# A nanobody against an archaeal winged helix protein

A phenylalanine offers its aromatic ring from a β-strand of the target, an archaeal winged helix-turn-helix domain-containing protein. Around it lie other hydrophobic side chains, a glutamate and loops bearing acidic residues.

Target sequence: MGTDRDRVWAGVLRVSNEQAGFSIEEISRVCEELFGEDAPSRDTIDDTVATMIEWNVLESFGFNGGVTYYIRNDEDINP

Starting nanobody: DVQLVESGGGLVQPGGSLRLSCAASESTISGYAMAWYRQGPGEQRELVAVISSGGRTFYADSVKGRFTISRDNAKNMVYLLMSNLRPEDTAVYYCNRLNYEPWGQGTQVTVSS

Structure prediction before any mutation:
Amino acid sequence: MGTDRDRVWAGVLRVSNEQAGFSIEEISRVCEELFGEDAPSRDTIDDTVATMIEWNVLESFGFNGGVTYYIRNDEDINP
Amino acid sequence: DVQLVESGGGLVQPGGSLRLSCAASESTISGYAMAWYRQGPGEQRELVAVISSGGRTFYADSVKGRFTISRDNAKNMVYLLMSNLRPEDTAVYYCNRLNYEPWGQGTQVTVSS
């Protein structure tokens, strides 16, 4: 279980180094590129992203007609 | 509660430049993503640029390469440097914390020959 969340973290880090703003679907694609059959499920991605937002590691925003995108905060701002 | 005041708009010729400023008070912007939006006559408000708390930036395709968003956390300021302005950039520009509902008055940018 922790390994799947670690894979989401790796996917987010990878996509955020390539794109400033990114969607859940882009995180999923990068996770599939990195891990193939071991890629985390969509539910695990959703849950991990929610935790990252709670910790202020990611911020969400609407773009392109309301599709939710994310941007990574480069500083760890969890007080 | 953050209070945000936009300034720096004006009338400029096509190809010109402007720097917009956003002064925040009552709360620090440190730790929050900030954004510029704009709304042209009869149009919906649209996202122009985002800057994360750590300085990562995102731009709408229509302004990429021409606009630069920046922040100065020590001064509690956000900026939008606008270059090579076009008539379609004419709008009221708003600064806000990302996903924050209250809007300021904005600052008018008019690009006209």
């Amino acid at each position: 279980m922790g390994t799947d969340r670690d894979r989401v973290w790796a996917g987010v880090l990878r996509v955020s180094n390539e794109q400033a703003g990114f969607s859940i679907e882009e995180i999923s694609r990068v996770c599939e590129e990195l891990f193939g059959e071991d890629a985390p499920s969509r539910d695990t991605i959703d849950d991990t992203v929610a935790t990252m937002i709670e910790w202020n590691v990611l911020e969400s925003f609407g773009f392109n007609g309301g599709v939710t995108y994310y941007i990574r905060n480069d500083e760890d701002i969890n007080p | 509660d953050v209070q945000l005041v936009e300034s720096g708009g004006g009338l400029v010729q096509p190809g010109g430049s402007l720097r917009l400023s956003c002064a925040a008070s009552e709360s620090t912007i440190s730790g929050y993503a900030m954004a510029w939006y704009r709304q042209g006559p009869g149009e919906q408000r649209e996202l122009v640029a985002v800057i994360s708390s750590g300085g990562r930036t995102f731009y709408a395709d229509s302004v990429k390469g021409r606009f630069t968003i920046s922040r100065d956390n020590a001064k509690n300021m956000v900026y939008l440097l606008m270059s090579n302005l076009r008539p379609e950039d004419t709008a009221v520009y708003y600064c806000n914390r990302l996903n924050y509902e209250p809007w300021g008055q904005g600052t008018q940018v008019t690009v006209s020959s």

All structures and binding changes here came from a model's assessment of each variant's interface, not from experiments. Residues are numbered sequentially along each chain, without an antibody numbering scheme, and all mutations are in the nanobody.

That phenylalanine is target Phe61. In the starting design, the first lead, nanobody Leu47 (framework), Phe58 (CDR2) and Leu98 (CDR3) rested against it.

## 1. T57G + L98A

This mutant was predicted to impair binding. Nanobody Thr57 in CDR2 had only grazed target Ala20 and Ile71, while Leu98 had lain against target Phe61. Alanine may have been too short to cover that ring, but the model found no reliable pose to confirm it.

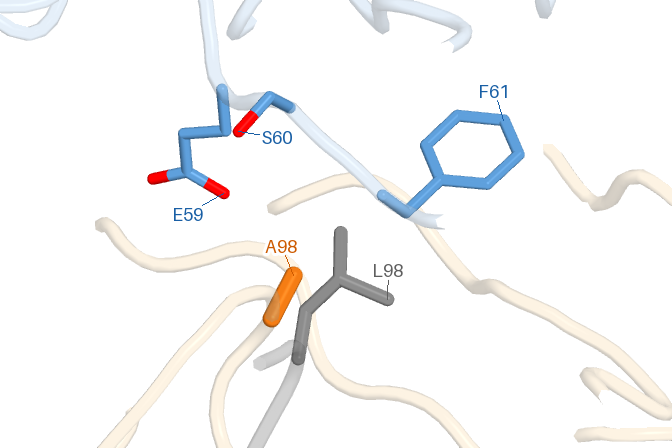
L98A near target Glu59, Ser60 and Phe61, with the old side chain in gray, the new one in orange and target residues in blue. Throughout, dashed lines are the polar contacts of just the one model drawn; a bond that most other predictions lack is treated as absent in the text.

## 2. Y32N + N99Y

The pair was predicted to destabilize the complex severely. Nanobody Tyr32 in CDR1 had brushed target Glu59, and Asn99 in CDR3 had hydrogen-bonded to the backbone of target Ser60. Tyrosine's distant hydroxyl might not reproduce that bond, although the mutant's placement was uncertain.

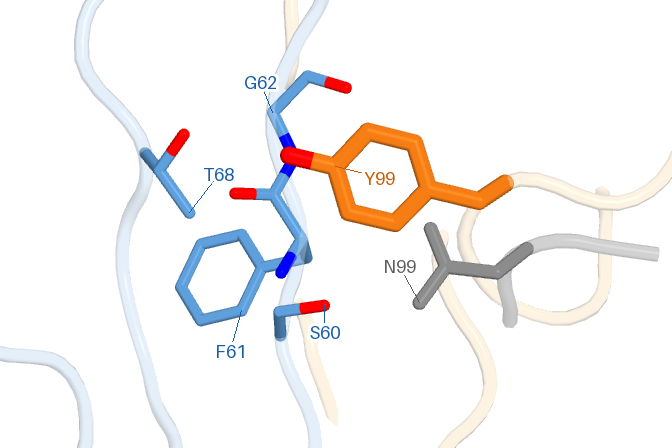
N99Y beside target Ser60, Phe61, Gly62 and Thr68.

## 3. G55Y + N99W

These mutations were predicted to impair binding greatly. Nanobody Gly55 in CDR2 had no steady target contact, so the known interaction at stake was again Asn99's bond to target Ser60. No dependable pose emerged; tryptophan may have been too bulky beside the strand.

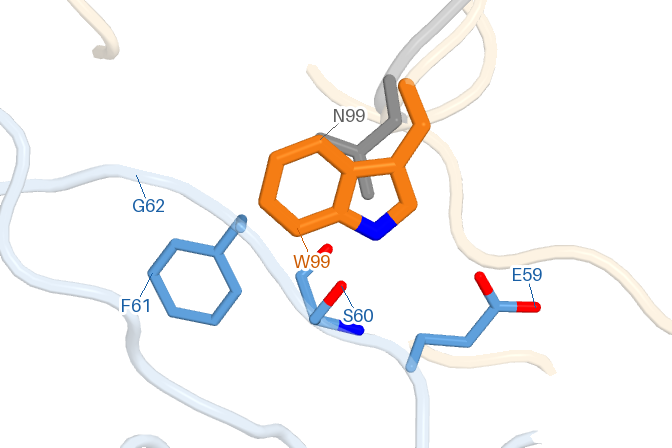
N99W laid onto the lead's pose, with target Glu59, Ser60, Phe61 and Gly62.

## 4. T57L + L98F

Both side chains grew, and the change was predicted to destabilize the complex markedly. Phenylalanine kept nanobody position 98 hydrophobic, but a rigid ring need not fit against target Phe61 as leucine had. With the pose unresolved, Leu57 could equally have been responsible.

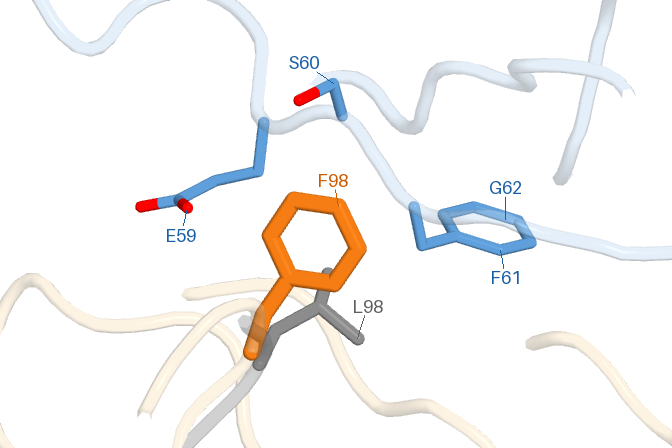
L98F laid onto the lead's pose, with target Glu59, Ser60, Phe61 and Gly62.

## 5. R56P + N99V

This combination was predicted to impair binding. Nanobody Arg56 in CDR2 had hydrogen-bonded to the backbone of target Ser16 and formed a salt bridge with target Asp74, while lying near the like charge of target Arg72. Neither proline nor valine offers a side-chain hydrogen bond, and the mutant could not be placed reliably.

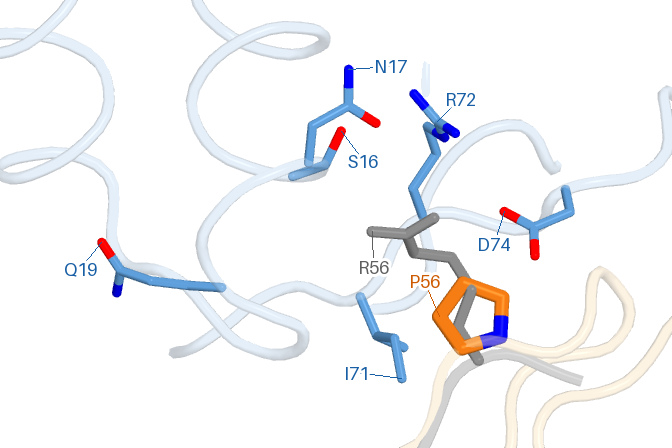
R56P laid onto the lead's pose, with target Ser16, Arg72 and Asp74 among the residues drawn.

## 6. G54N + N99Y

Here the mutations were predicted to destabilize the complex substantially. Nanobody Gly54 in CDR2 had scarcely reached target Asp74 and Glu75. There was no trustworthy pose, but Tyr99 had now fared badly with different partners, which cast suspicion on it.

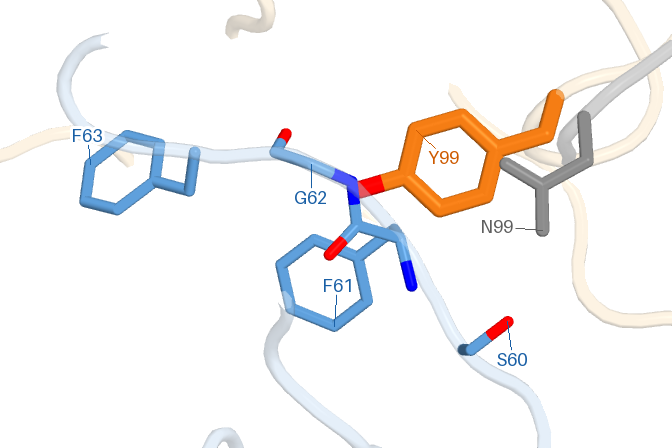
N99Y laid onto the lead's pose, with target Ser60, Phe61, Gly62 and Phe63.

## 7. V50L + F58L

These CDR2 mutations were predicted to improve binding greatly, and the mutant became the current lead. Nanobody Val50 had touched target Ile71; the longer leucine also reached Ala20 and Phe61. Nanobody Leu58 kept phenylalanine's contacts with target Gly21, Phe61 and Phe63 and added Tyr69.

The pose shifted. Nanobody Thr57 gained a backbone-to-backbone hydrogen bond with target Ala20, and nanobody Asn99 bonded to target Glu59. Backbone bonds from nanobody Gly31 and Ser53 to target Asn56 and Asn73, respectively, disappeared. The leucines probably fitted the hydrophobic patch better, though their contributions could not be separated.

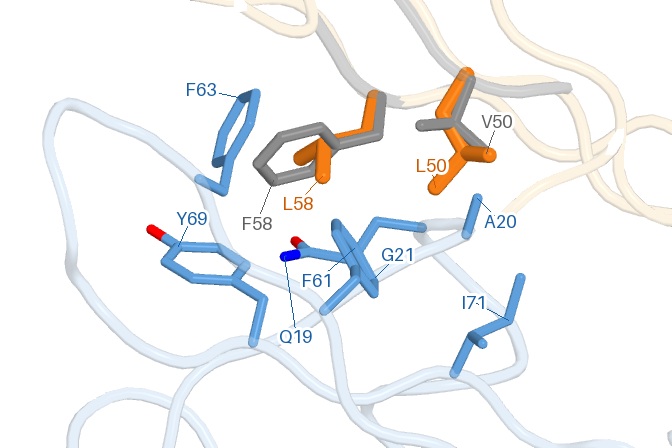
V50L + F58L with the previous binder laid onto the mutant's pose, near target Ala20, Gly21, Phe61, Phe63, Tyr69 and Ile71.

## 8. R56N + L58D

Relative to the current lead, this mutant was predicted to impair binding severely. Nanobody Arg56 had lain along target Asn17 through Ala20, and Leu58 against the target's aromatic cluster. Burying aspartate's charge there would probably be costly, although no convincing pose was obtained.

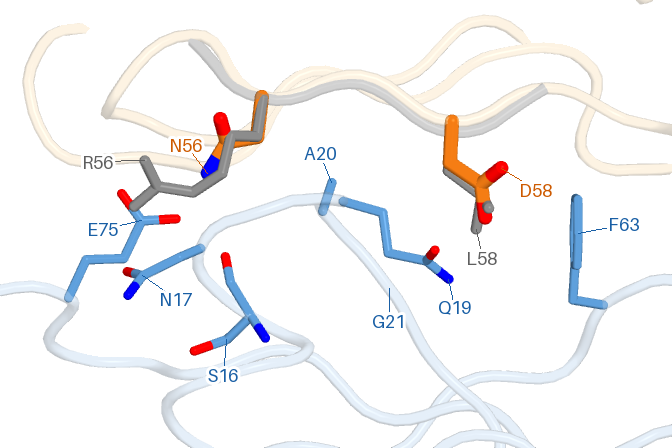
R56N + L58D laid onto the lead's pose, with target residues including Ser16, Asn17, Ala20 and Phe63.

## 9. A33P + L58G

The pair was predicted to destabilize the complex greatly. Nanobody Ala33 in CDR1 had only skimmed target Ile71, but proline could have distorted the backbone there. Glycine removed the side chain that had covered target Phe61, Phe63 and Tyr69. The pose remained uncertain.

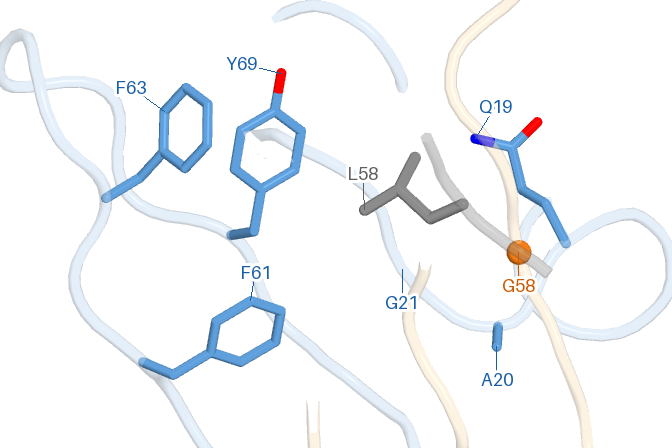
L58G facing target Gly21, Phe61, Phe63 and Tyr69.

## 10. T57A + L98I

Though conservative, these mutations were predicted to impair binding. Nanobody Ala57 retained the bond to target Ala20, which needs only backbone atoms. Nanobody Ile98 still met target Phe61 but traded Ile71 for Glu59. Isoleucine's earlier branching may have cost it a useful hydrophobic contact.

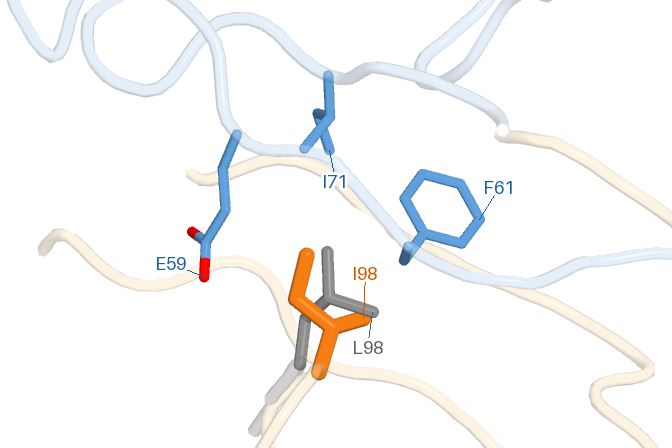
L98I near target Glu59, Phe61 and Ile71.

## 11. S53I + L98F

This mutant was predicted to destabilize the complex sharply, and it had no well-defined pose. Nanobody Ser53 in CDR2 had lacked a steady partner, whereas Leu98 had spanned target Phe61 and Ile71. The result echoed mutant 4, suggesting that phenylalanine suited position 98 poorly.

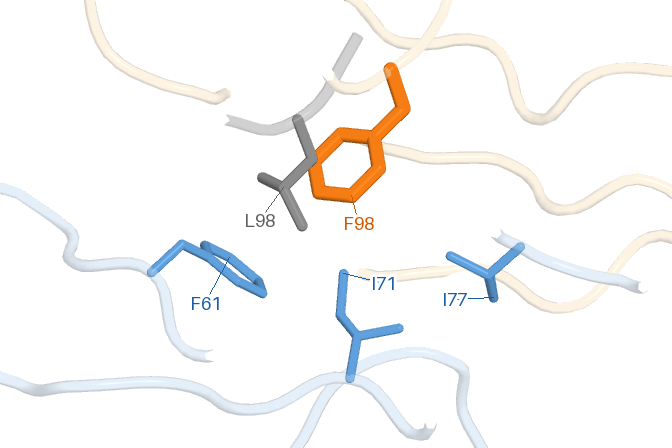
L98F near target Phe61, Ile71 and Ile77.

## 12. R56L + N99H

Together these were predicted to improve binding, and both were carried forward in the new lead. Nanobody Leu56 gave up arginine's bond to target Ser16 but stayed against Asn17 through Ala20. Nanobody His99 preserved asparagine's hydrogen bonds to target Glu59 and the Ser60 backbone, and added contact with Phe61. Its compact polar ring may have managed what tyrosine, tryptophan and valine could not.

Elsewhere, nanobody Tyr32 settled against target Pro79, and nanobody Ala33 formed a backbone-to-backbone bond with target Asp76. Neither mutation could be credited alone.

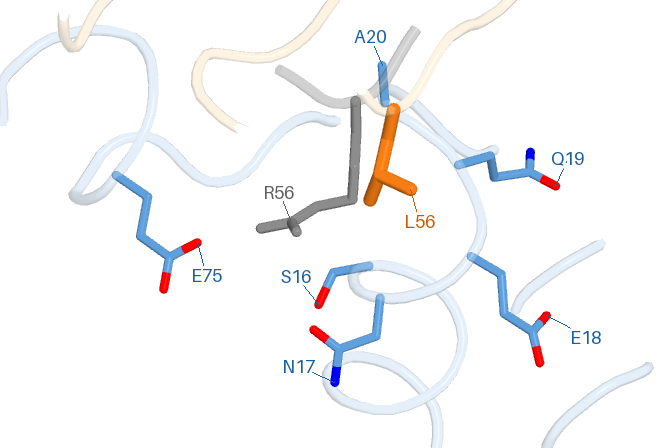
R56L alongside target Ser16, Asn17, Glu18, Gln19 and Ala20.

## 13. Y32F + L50V

Despite their small size, these changes were predicted to impair binding greatly. Nanobody Phe32 lost tyrosine's contact with target Pro79, and Val50 kept target Phe61 but no longer reached Ala20. Backbone bonds from nanobody Ala33 and Ser53 to target Asp76 also vanished, and a new Ser53 bond to target Asp74 apparently did not compensate.

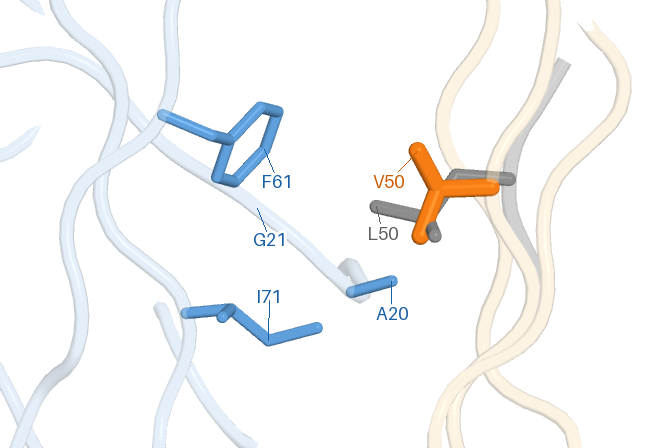
L50V near target Ala20, Gly21, Phe61 and Ile71.

## 14. S53E + L98Y

The mutant was predicted to destabilize the complex severely. In the current lead, nanobody Ser53 hydrogen-bonded to target Asp76, which glutamate would probably repel. Nanobody Leu98 nestled among target Phe61, Ile71 and Ile77, where tyrosine might not fit. No reliable pose distinguished these explanations.

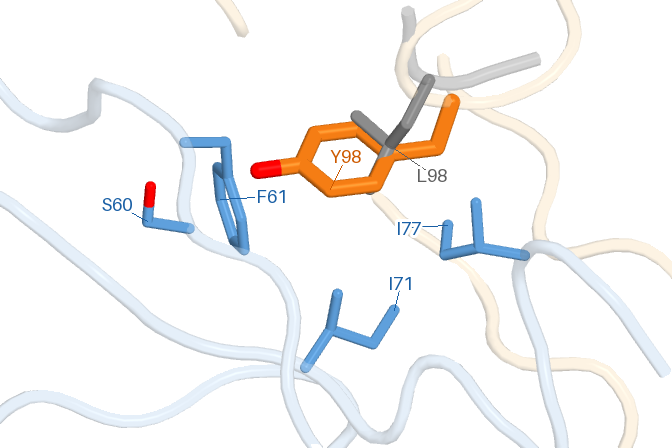
L98Y laid onto the lead's pose, with target Ser60, Phe61, Ile71 and Ile77.

## 15. A33M + L98M

Introducing these methionines was predicted to impair binding substantially. Nanobody Met33 touched target Ala20 and Ile71 but lost alanine's backbone bond to Asp76. Nanobody Met98 retained only target Phe61, and nanobody Leu58 slipped off that ring. The longer side chains may have displaced the target's C-terminal loop.

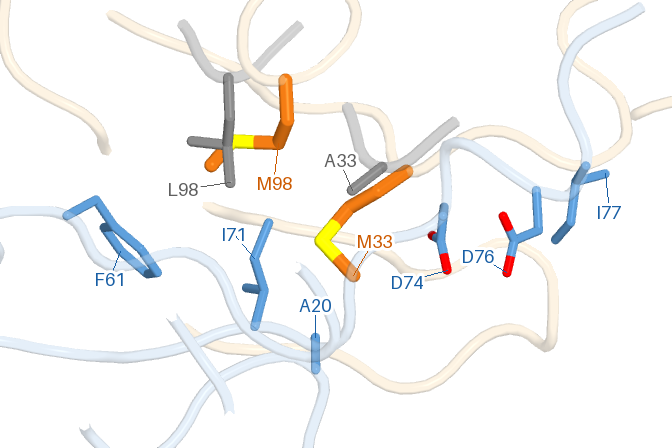
A33M + L98M near target Ala20, Phe61, Ile71, Asp76 and Ile77.

## 16. S52H + Y59F

This CDR2 pair was predicted to destabilize the complex. Nanobody His52 kept serine's contact with target Ala20, reached Ile71, and hydrogen-bonded to Asp74 and the Arg72 backbone. Nanobody position 59 still only grazed target Phe63. However, nanobody Tyr32 and Ala33 lost target Pro79 and Asp76, respectively, which may have outweighed the new bonds.

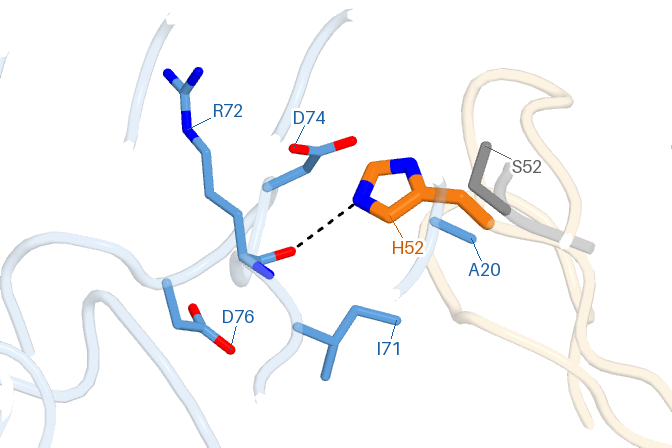
S52H near target Ala20, Ile71, Arg72, Asp74 and Asp76.

## 17. G31E + S52T

These mutations were predicted to impair binding markedly. Nanobody Gly31 in CDR1 had skirted target Glu75 and Asp76, an unfavorable neighborhood for another negative charge. Threonine added bulk where nanobody Ser52 had met target Ala20. Either could have mattered, since the pose was unresolved.

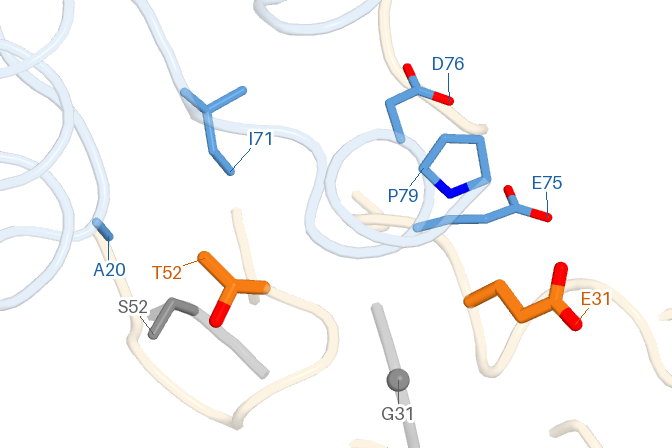
G31E + S52T near target Ala20, Glu75, Asp76 and Pro79.

## 18. Y32L + L58S

The combination was predicted to destabilize the complex. The pose moved, and nanobody Leu32 met target Glu75 instead of Pro79. Nanobody Ser58 only brushed target Ala20 and Phe63, probably being too small and polar to cover the aromatic cluster. Nanobody Gly31 and Ala33 found backbone bonds to target Asp74 and Asn73, respectively, but Ala33 lost Asp76.

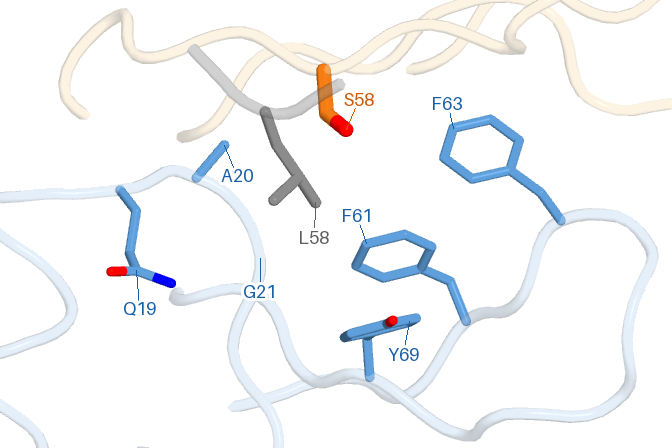
L58S facing target Ala20, Gly21, Phe61, Phe63 and Tyr69.

## 19. L50Y + S53Y

Adding these tyrosines was predicted to impair binding greatly. Nanobody Leu50 had fitted against target Ala20 and Phe61, and Ser53 had bonded to target Asp76. The rings may have crowded both sites, but the model offered no dependable pose.

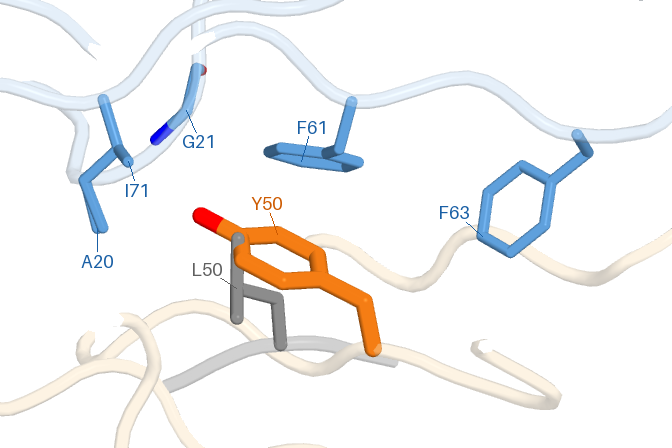
L50Y near target Ala20, Gly21, Phe61, Phe63 and Ile71.

## What this target wants from a binder

The best design was mutant 12, carrying V50L + R56L + F58L + N99H. It was predicted to bind far better than the start, with moderate confidence in the modelled interface.

Final nanobody: DVQLVESGGGLVQPGGSLRLSCAASESTISGYAMAWYRQGPGEQRELVALISSGGLTLYADSVKGRFTISRDNAKNMVYLLMSNLRPEDTAVYYCNRLHYEPWGQGTQVTVSS

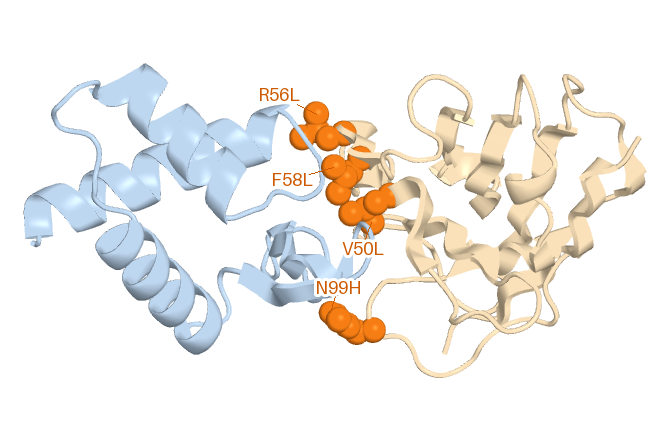
The final complex, with the target in pale blue, the nanobody in pale orange and side chains that differ from the start as orange spheres.

The predictions favored leucines at nanobody positions 50, 58 and 98. Together with framework Leu47, they covered the hydrophobic patch around target Phe61, including Ala20, Phe63, Tyr69, Ile71 and Ile77. Every mutant that replaced one of these leucines fared worse, although each carried a second mutation.

Around that core, the favored nanobody had a compact hydrogen-bonding side chain, His99, at target Glu59 and Ser60. Its Leu56 lay along target Asn17 through Ala20, and the backbone of its Thr57 paired with target Ala20. Small residues at nanobody positions 33 and 53 held target Asp76, while Tyr32 rested on target Pro79.

The predictions argued against large aromatics at nanobody positions 50, 98 and 99, tiny or charged residues at 58, and acidic side chains facing target Glu75 and Asp76. New contacts did not pay when they came with the loss of the hold on Asp76.